The target is a DUF3598 domain-containing protein from Sorangium cellulosum, or possibly one domain of it: MPPTCELIPIRFYFHCGWAIQVDPSFESELLYGGETLRMFDPGERREVSLSSMIYRRHDGAPFTAKEVLDTFPPHEMSGLRYEHEEGQVAGAALWMHGESDDEPEPCWVLMAIMVCPEAGRLARCTIVCKEESDRDWAVDTWRSITRTPPPVQLGPGPATS

Its site combines an exposed strand edge with a largely hydrophobic patch formed by neighbouring strands and loops. The starting design is a 63-residue minibinder: MNLELIIFLIPEEDPDSPTVRLRVIVNDYETGKQYEFFLDVDKKHFSFADIIDEVIKLIEEEN

Here is the predicted structure of the unmutated complex.
Amino acid sequence: MPPTCELIPIRFYFHCGWAIQVDPSFESELLYGGETLRMFDPGERREVSLSSMIYRRHDGAPFTAKEVLDTFPPHEMSGLRYEHEEGQVAGAALWMHGESDDEPEPCWVLMAIMVCPEAGRLARCTIVCKEESDRDWAVDTWRSITRTPPPVQLGPGPATS
Amino acid sequence: MNLELIIFLIPEEDPDSPTVRLRVIVNDYETGKQYEFFLDVDKKHFSFADIIDEVIKLIEEEN
């Protein structure tokens, strides 16, 4: 079996300069005027919800990543914890076992966040999976979140044949 | 095949529109060519597999 490093990588730039790598098999929905991106595989065994938010201190001063990440995800919750820092974003995540009265099977949840203090924005990322073995995929998906401005040279395209 | 897609959600002027426009950049690393396509998709449901199939079809039609 050859290793398959050939994926069609898809980088999706959605609301407010956030970008994420997406699985080509997934389907998507834009909610709340595009402020929330929901993605899921056709069997709904894996689901990603990504929301962009403005985050400002009460006094209007810029927040720091430390101020946000010291409180979220909550320290008292049990699970595996992950950190991330790349460029102008920093984040934290908690992988935990979830149970619901409305769900016949248990699920696994990555409760995650990315913050960009320079933009005054944060992205809340919730990933729900049916299998514990999806953990690495969920963490990789969350860690793929970046904040880059869209390219500014989107003028008229060249003539095409 | 060695493709990469970069997809941009184009901000829309009508929030009540059922569709949204995507700018799709395709990098073809086998040929070194880059392509640009604009696609309209349903806000309540769109499929990345369908987008991939469409841009591959468009690239094949150019070649």
């Amino acid at each position: 079996m050859p290793p398959t490093c050939e994926l069609i990588p898809i980088r999706f730039y959605f609301h407010c300069g956030w970008a994420i790598q997406v699985d080509p098999s997934f389907e998507s929905e834009l909610l709340y005027g595009g402020e929330t991106l929901r993605m899921f595989d056709p069997g709904e065994r894996r689901e990603v919800s990504l929301s962009s938010m403005i985050y400002r201190r009460h006094d209007g001063a810029p927040f720091t990543a430390k101020e946000v990440l010291d409180t979220f995800p909550p320290h008292e919750m049990s699970g595996l914890r992950y950190e991330h820092e790349e460029g102008q974003v920093a984040g934290a995540a908690l992988w935990m076992h979830g149970e619901s009265d409305d769900e016949p099977e248990p699920c696994w949840v990555l409760m995650a966040i990315m913050v960009c203090p320079e933009a005054g924005r944060l992205a809340r990322c919730t990933i729900v999976c049916k299998e514990e073995s999806d953990r690495d995929w969920a963490v990789d998906t969350w860690r793929s979140i970046t904040r880059t401005p869209p390219p500014v040279q989107l003028g008229p395209g060249p003539a095409t044949s | 095949m060695n493709l990469e897609l970069i997809i941009f959600l184009i901000p829309e002027e009508d929030p009540d529109s059922p569709t949204v426009r995507l700018r799709v950049i395709v990098n073809d690393y086998e040929t070194g060519k880059q392509y640009e396509f604009f696609l309209d998709v349903d806000k309540k449901h769109f499929s990345f597999a369908d987008i991939i199939d469409e841009v591959i079809k468009l690239i094949e039609e150019e070649n």

All structures and binding effects here come from computation, with no measurement behind them. Each variant is compared with the baseline, the best design up to that point.

The first variant puts phenylalanine in place of Leu5, a residue of the binder's first strand that rests on target Ile10 and forms backbone hydrogen bonds with target Pro9 and Arg11. This is predicted to be damaging. The ring still reaches target Ile10, but the Pro9 bond goes, and binder Phe48 and Ile52 lose some packing. The extra bulk probably disturbs the fit of both strand and helix.

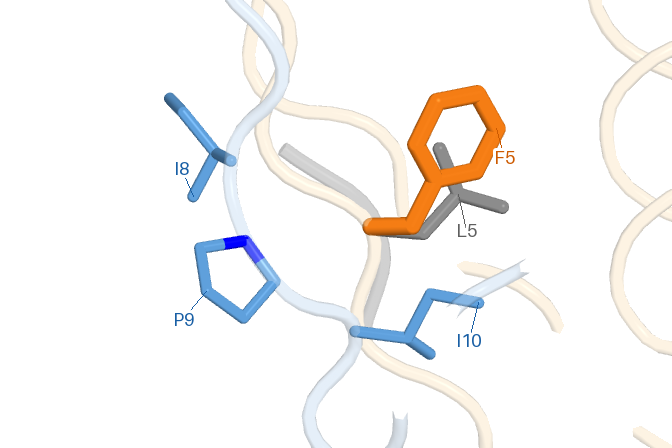
Phenylalanine (orange) in place of Leu5 (gray), with target Ile8, Pro9 and Ile10 (blue). Only one of the repeated predictions is pictured each time, with dashes for its possible hydrogen bonds; some don't hold up in repeat predictions, and the text doesn't count them.

Next is tyrosine in place of Lys44, a loop residue that grazes target Ser28 and Glu29. The substitution is predicted to be tolerated. Tyrosine only brushes those residues and target Leu30, apparently burying too little to matter, and the baseline stays.

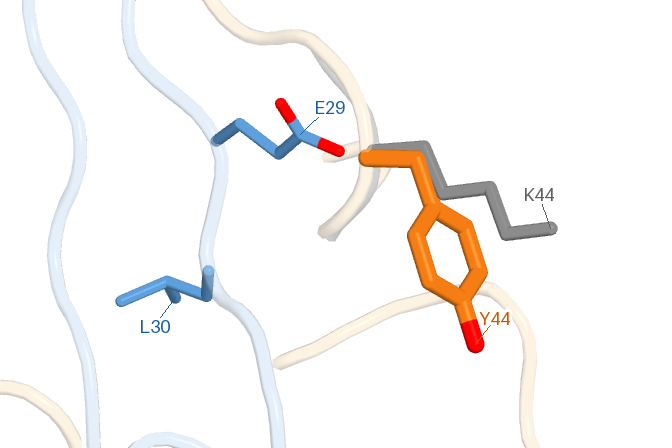
Tyrosine in place of Lys44, near target Glu29 and Leu30.

One variant combines glutamate in place of Ile7 with tyrosine in place of Phe48. Ile7 lies against target Ile10 and Phe12 and pairs with the backbone of target Arg11 and Tyr13. Phe48, on the helix, nestles among target Ile10, Phe12, Val22, Pro24, Phe26, Ser28 and Met39. Together they are predicted to be severely damaging, and no reliable binding arrangement emerges. Burying a charge or a hydroxyl here is probably costly, though the effects cannot be separated.

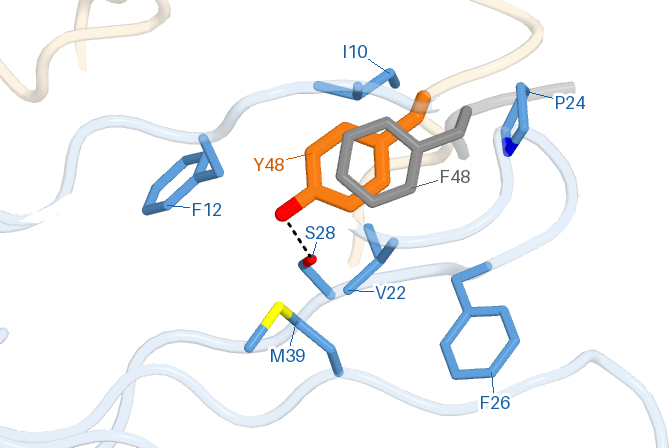
Tyrosine in place of Phe48, among target Ile10, Phe12, Val22, Pro24, Phe26, Ser28 and Met39.

Methionine in place of Phe46 alters a loop residue that leans on target Ser28 and Leu30 and bonds to the Ser28 backbone. The predicted effect is damaging. Methionine keeps these contacts and adds target Phe12, but binder Phe48 loses target Met39. A flexible chain may support this corner less well than a ring.

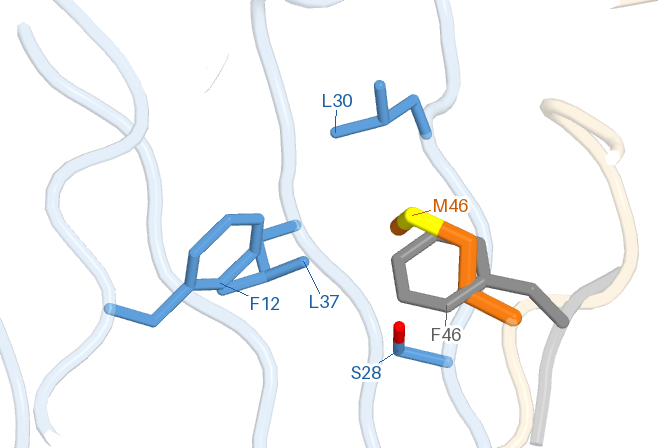
Methionine in place of Phe46, with target Phe12, Ser28, Leu30 and Leu37.

On the helix, phenylalanine goes in place of Ile52, which touches target Ile8, Ile10 and Pro24. This is predicted to be highly damaging. Of those partners only Ile8 remains, suggesting that the ring cannot fit where isoleucine sits.

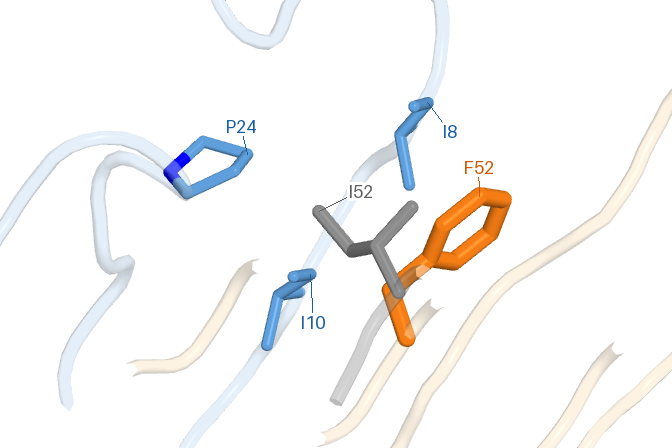
Phenylalanine in place of Ile52, beside target Ile8, Ile10 and Pro24.

The loop then takes tryptophan in place of Lys43, whose backbone bonds to target Leu30, and glutamine in place of Phe46, which covers target Ser28 and Leu30. The pair is predicted to be very damaging. Tryptophan loses the backbone bond, while glutamine keeps its own to target Ser28 but gives up the packing. Either loss could loosen the loop.

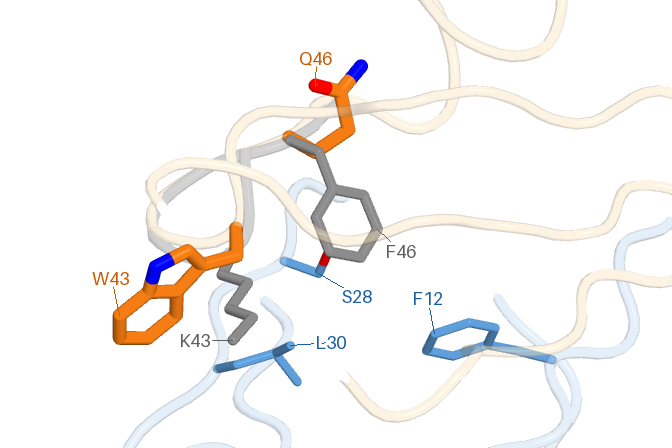
Glutamine in place of Phe46 and tryptophan in place of Lys43, with target Phe12, Ser28 and Leu30.

In the first strand, lysine in place of Leu5 comes with isoleucine in place of Phe8. Leu5 contacts target Ile10, and Phe8 contacts target Tyr13 and Pro151. The combination is predicted to be severely damaging, leaving no dependable model of the complex. A charge beside hydrophobic residues and the loss of an aromatic surface are both plausible causes.

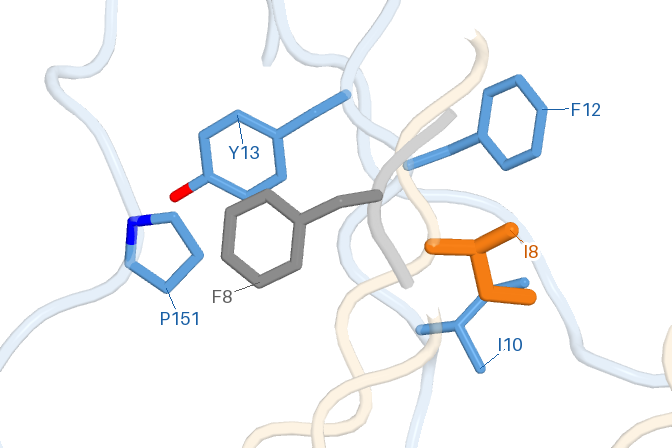
Isoleucine in place of Phe8, with target Ile10, Phe12, Tyr13 and Pro151.

Another variant has isoleucine in place of Leu5, next to target Ile10, and phenylalanine in place of Lys43, the backbone partner of target Leu30. It is predicted to be damaging. The backbone bonds survive, phenylalanine settles on target Leu30, and isoleucine reaches target Ile8 as binder Ile52 loses it. Competition for that surface is possible, but neither substitution is isolated.

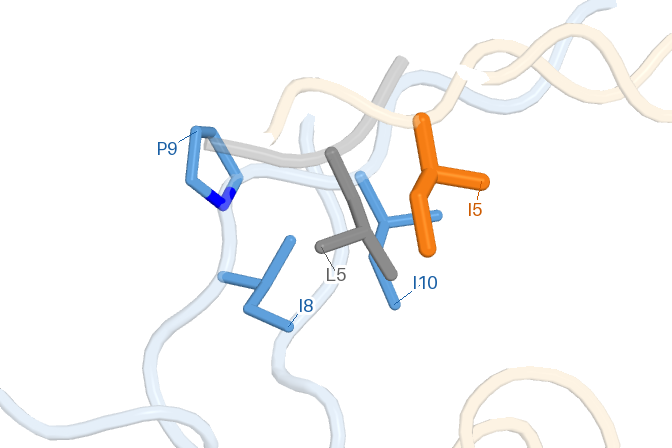
Isoleucine in place of Leu5, with target Ile8, Pro9 and Ile10.

Leucine in place of Glu4 changes a strand residue that hardly reaches target Pro9. In the prediction, this is strongly damaging. Leucine now packs against that proline, so the contacts do not explain the result.

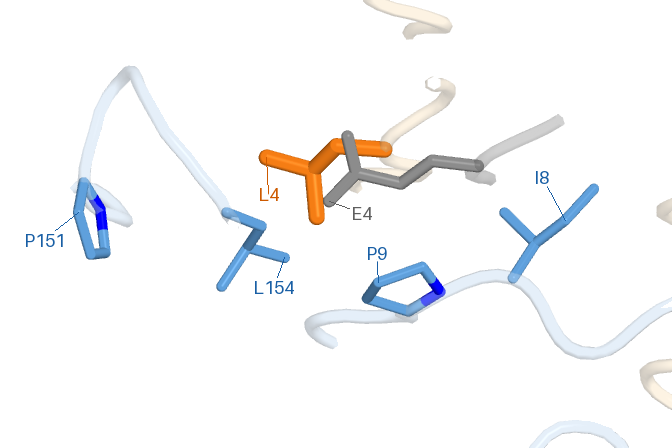
Leucine in place of Glu4, with target Ile8, Pro9, Pro151 and Leu154.

Alanine in place of Leu9 is paired with lysine in place of Phe48. Leu9 touches target Leu30 and bonds to the backbone of target Tyr13, while Phe48 fills the hydrophobic patch. This variant is predicted to be severely damaging and has no trustworthy placement on the target. Likely reasons are lost nonpolar bulk and a charge facing an oily surface.

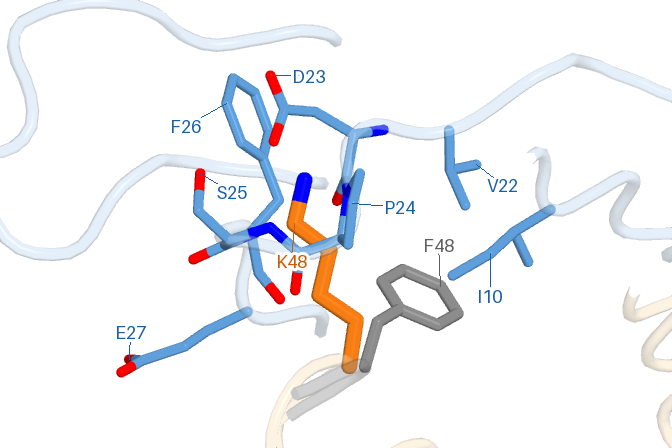
Lysine in place of Phe48, laid onto the earlier design's pose, with target Ile10, Val22, Pro24 and Phe26.

Glutamate in place of Ile7 also appears with methionine in place of Arg23. Ile7 sits on target Ile10 and Phe12, and Arg23, in the second strand, skims target Leu154. The result is predicted to be damaging. The binder shifts: glutamate forms a salt bridge with target Arg11 and a hydrogen bond to target Tyr13, methionine meets target Val152, and binder Leu5 loses its backbone bonds. The new contacts seem not to repay the broken strand pairing.

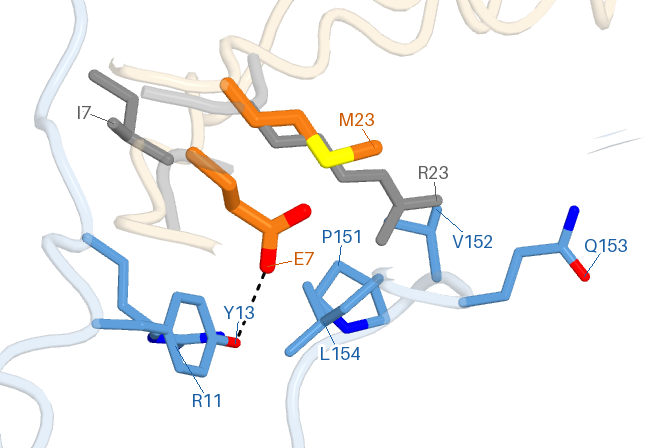
Glutamate in place of Ile7 and methionine in place of Arg23, with the old binder laid onto the new pose near target Arg11, Tyr13, Pro151 and Val152.

Next come aspartate in place of Leu9, which lies on target Leu30, and leucine in place of Arg23, at the fringe of target Leu154. These are predicted to be damaging. Aspartate keeps the strand bond but trades target Leu30 for Phe14 and His15, bonding to the latter's backbone. Leucine remains peripheral, and binder Phe48 loses target Met39. Poorer hydrophobic packing may outweigh the added bond.

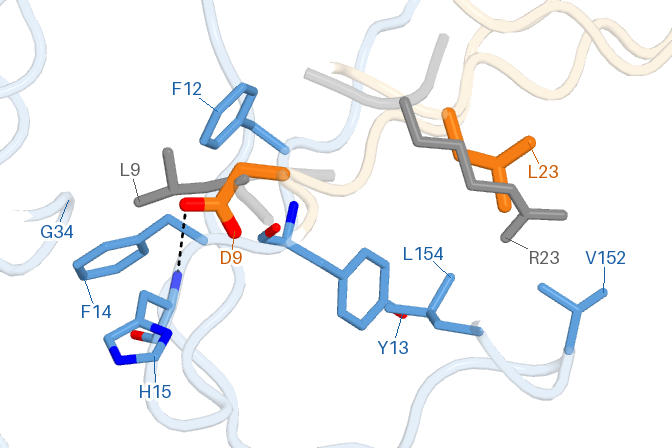
Aspartate in place of Leu9 and leucine in place of Arg23, with target Tyr13, Phe14, His15 and Leu154.

In the binder's loops, leucine in place of Ile10 accompanies alanine in place of Ser47. Binder Ile10 has no lasting target contact, and Ser47 lightly meets target Phe26 and Glu27. The pair is predicted to be advantageous, and both enter the baseline. Alanine rests against target Glu27, binder Leu9 gains target Phe12, and the new leucine still has no steady partner. Closer seating may explain the gain, but either substitution could be responsible.

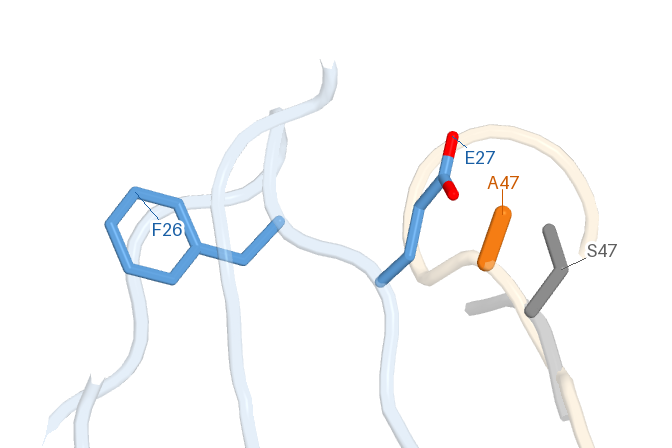
Alanine in place of Ser47, beside target Phe26 and Glu27.

Aspartate in place of Ile6 changes a strand residue lying against target Tyr13. This is predicted to be advantageous and is carried forward. Aspartate keeps the packing and adds a hydrogen bond to the tyrosine, although binder Phe48 loses target Ser28. A carboxylate suits a tyrosine hydroxyl, and the positive charge of nearby target Arg11 may also help.

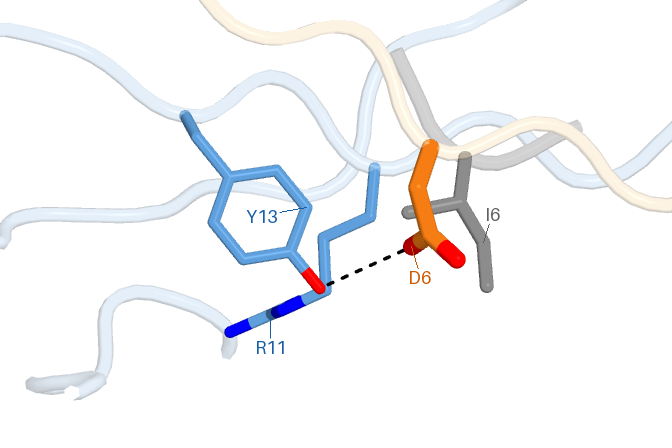
Aspartate in place of Ile6, with target Arg11 and Tyr13.

Histidine then goes in place of Phe46, which in this baseline contacts target Phe12 and Ser28. The change is predicted to be damaging. Histidine adds a hydrogen bond to target Ser28 but loses Phe12. Taken with methionine and glutamine, this suggests that the position favors a ring that is also nonpolar.

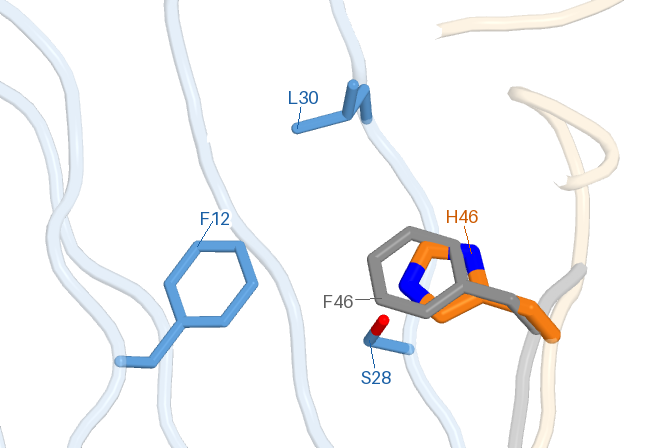
Histidine in place of Phe46, with target Phe12, Ser28 and Leu30.

Threonine in place of Glu36 affects a third-strand residue without a consistent target partner. It is predicted to be tolerated. Threonine finds no partner either, which probably explains the neutral result, and it is not kept.

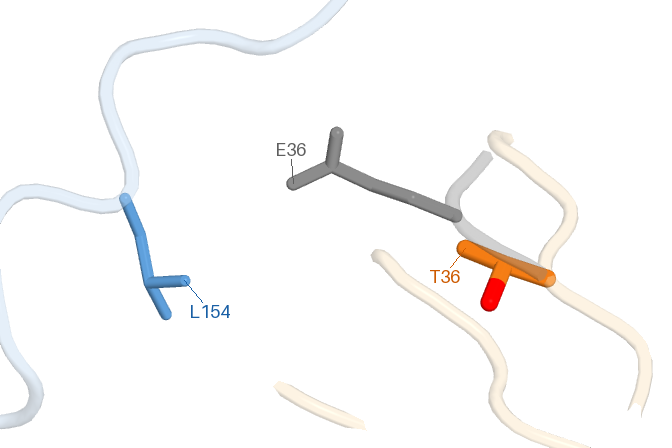
Threonine in place of Glu36, with target Leu154.

Arginine in place of Glu4 replaces a side chain that now grazes target Ile8 and Pro9. The predicted effect is neutral, so the baseline stands. Arginine packs against target Pro9, as leucine does on the earlier baseline. Their different outcomes suggest that polarity matters more here than the sign of the charge.

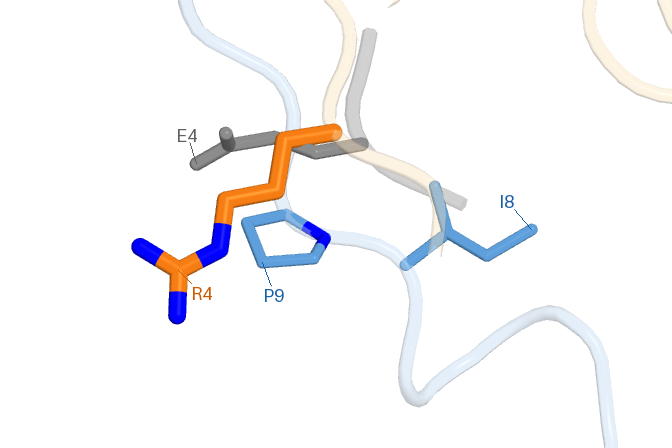
Arginine in place of Glu4, beside target Ile8 and Pro9.

The best design has aspartate in place of Ile6, leucine in place of Ile10 and alanine in place of Ser47. It is predicted to be far better than the start, with a confidently modelled interface: MNLELDIFLLPEEDPDSPTVRLRVIVNDYETGKQYEFFLDVDKKHFAFADIIDEVIKLIEEEN

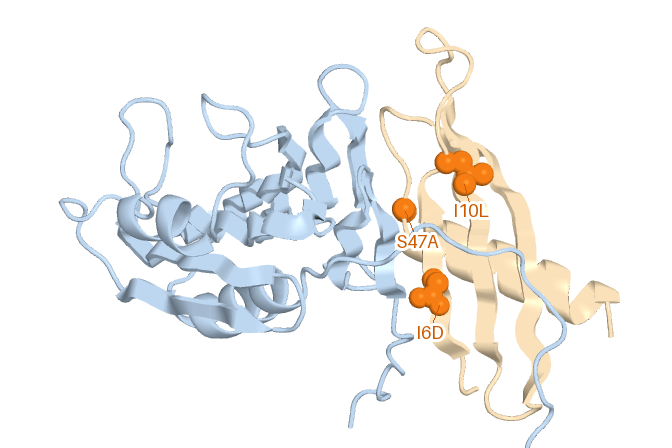
The final complex, with the target pale blue, the binder pale orange and side chains that differ from the start as orange spheres.

The predictions favor a binder whose strand pairs with target Pro9, Arg11 and Tyr13 through the backbones of Leu5, Ile7 and Leu9, with those side chains kept aliphatic. On the helix, they favor Phe48 in the hydrophobic patch and a compact Ile52 beside it. The loop does best with a nonpolar ring at position 46 and intact backbone bonds to target Ser28 and Leu30. Aspartate at position 6 suits target Tyr13, binder Ala47 and Leu10 are favored as a pair, and position 4 is best left polar. The things to avoid are aromatic bulk at positions 5 and 52, charges facing the hydrophobic patch, and polar contacts gained at the expense of packing or strand pairing.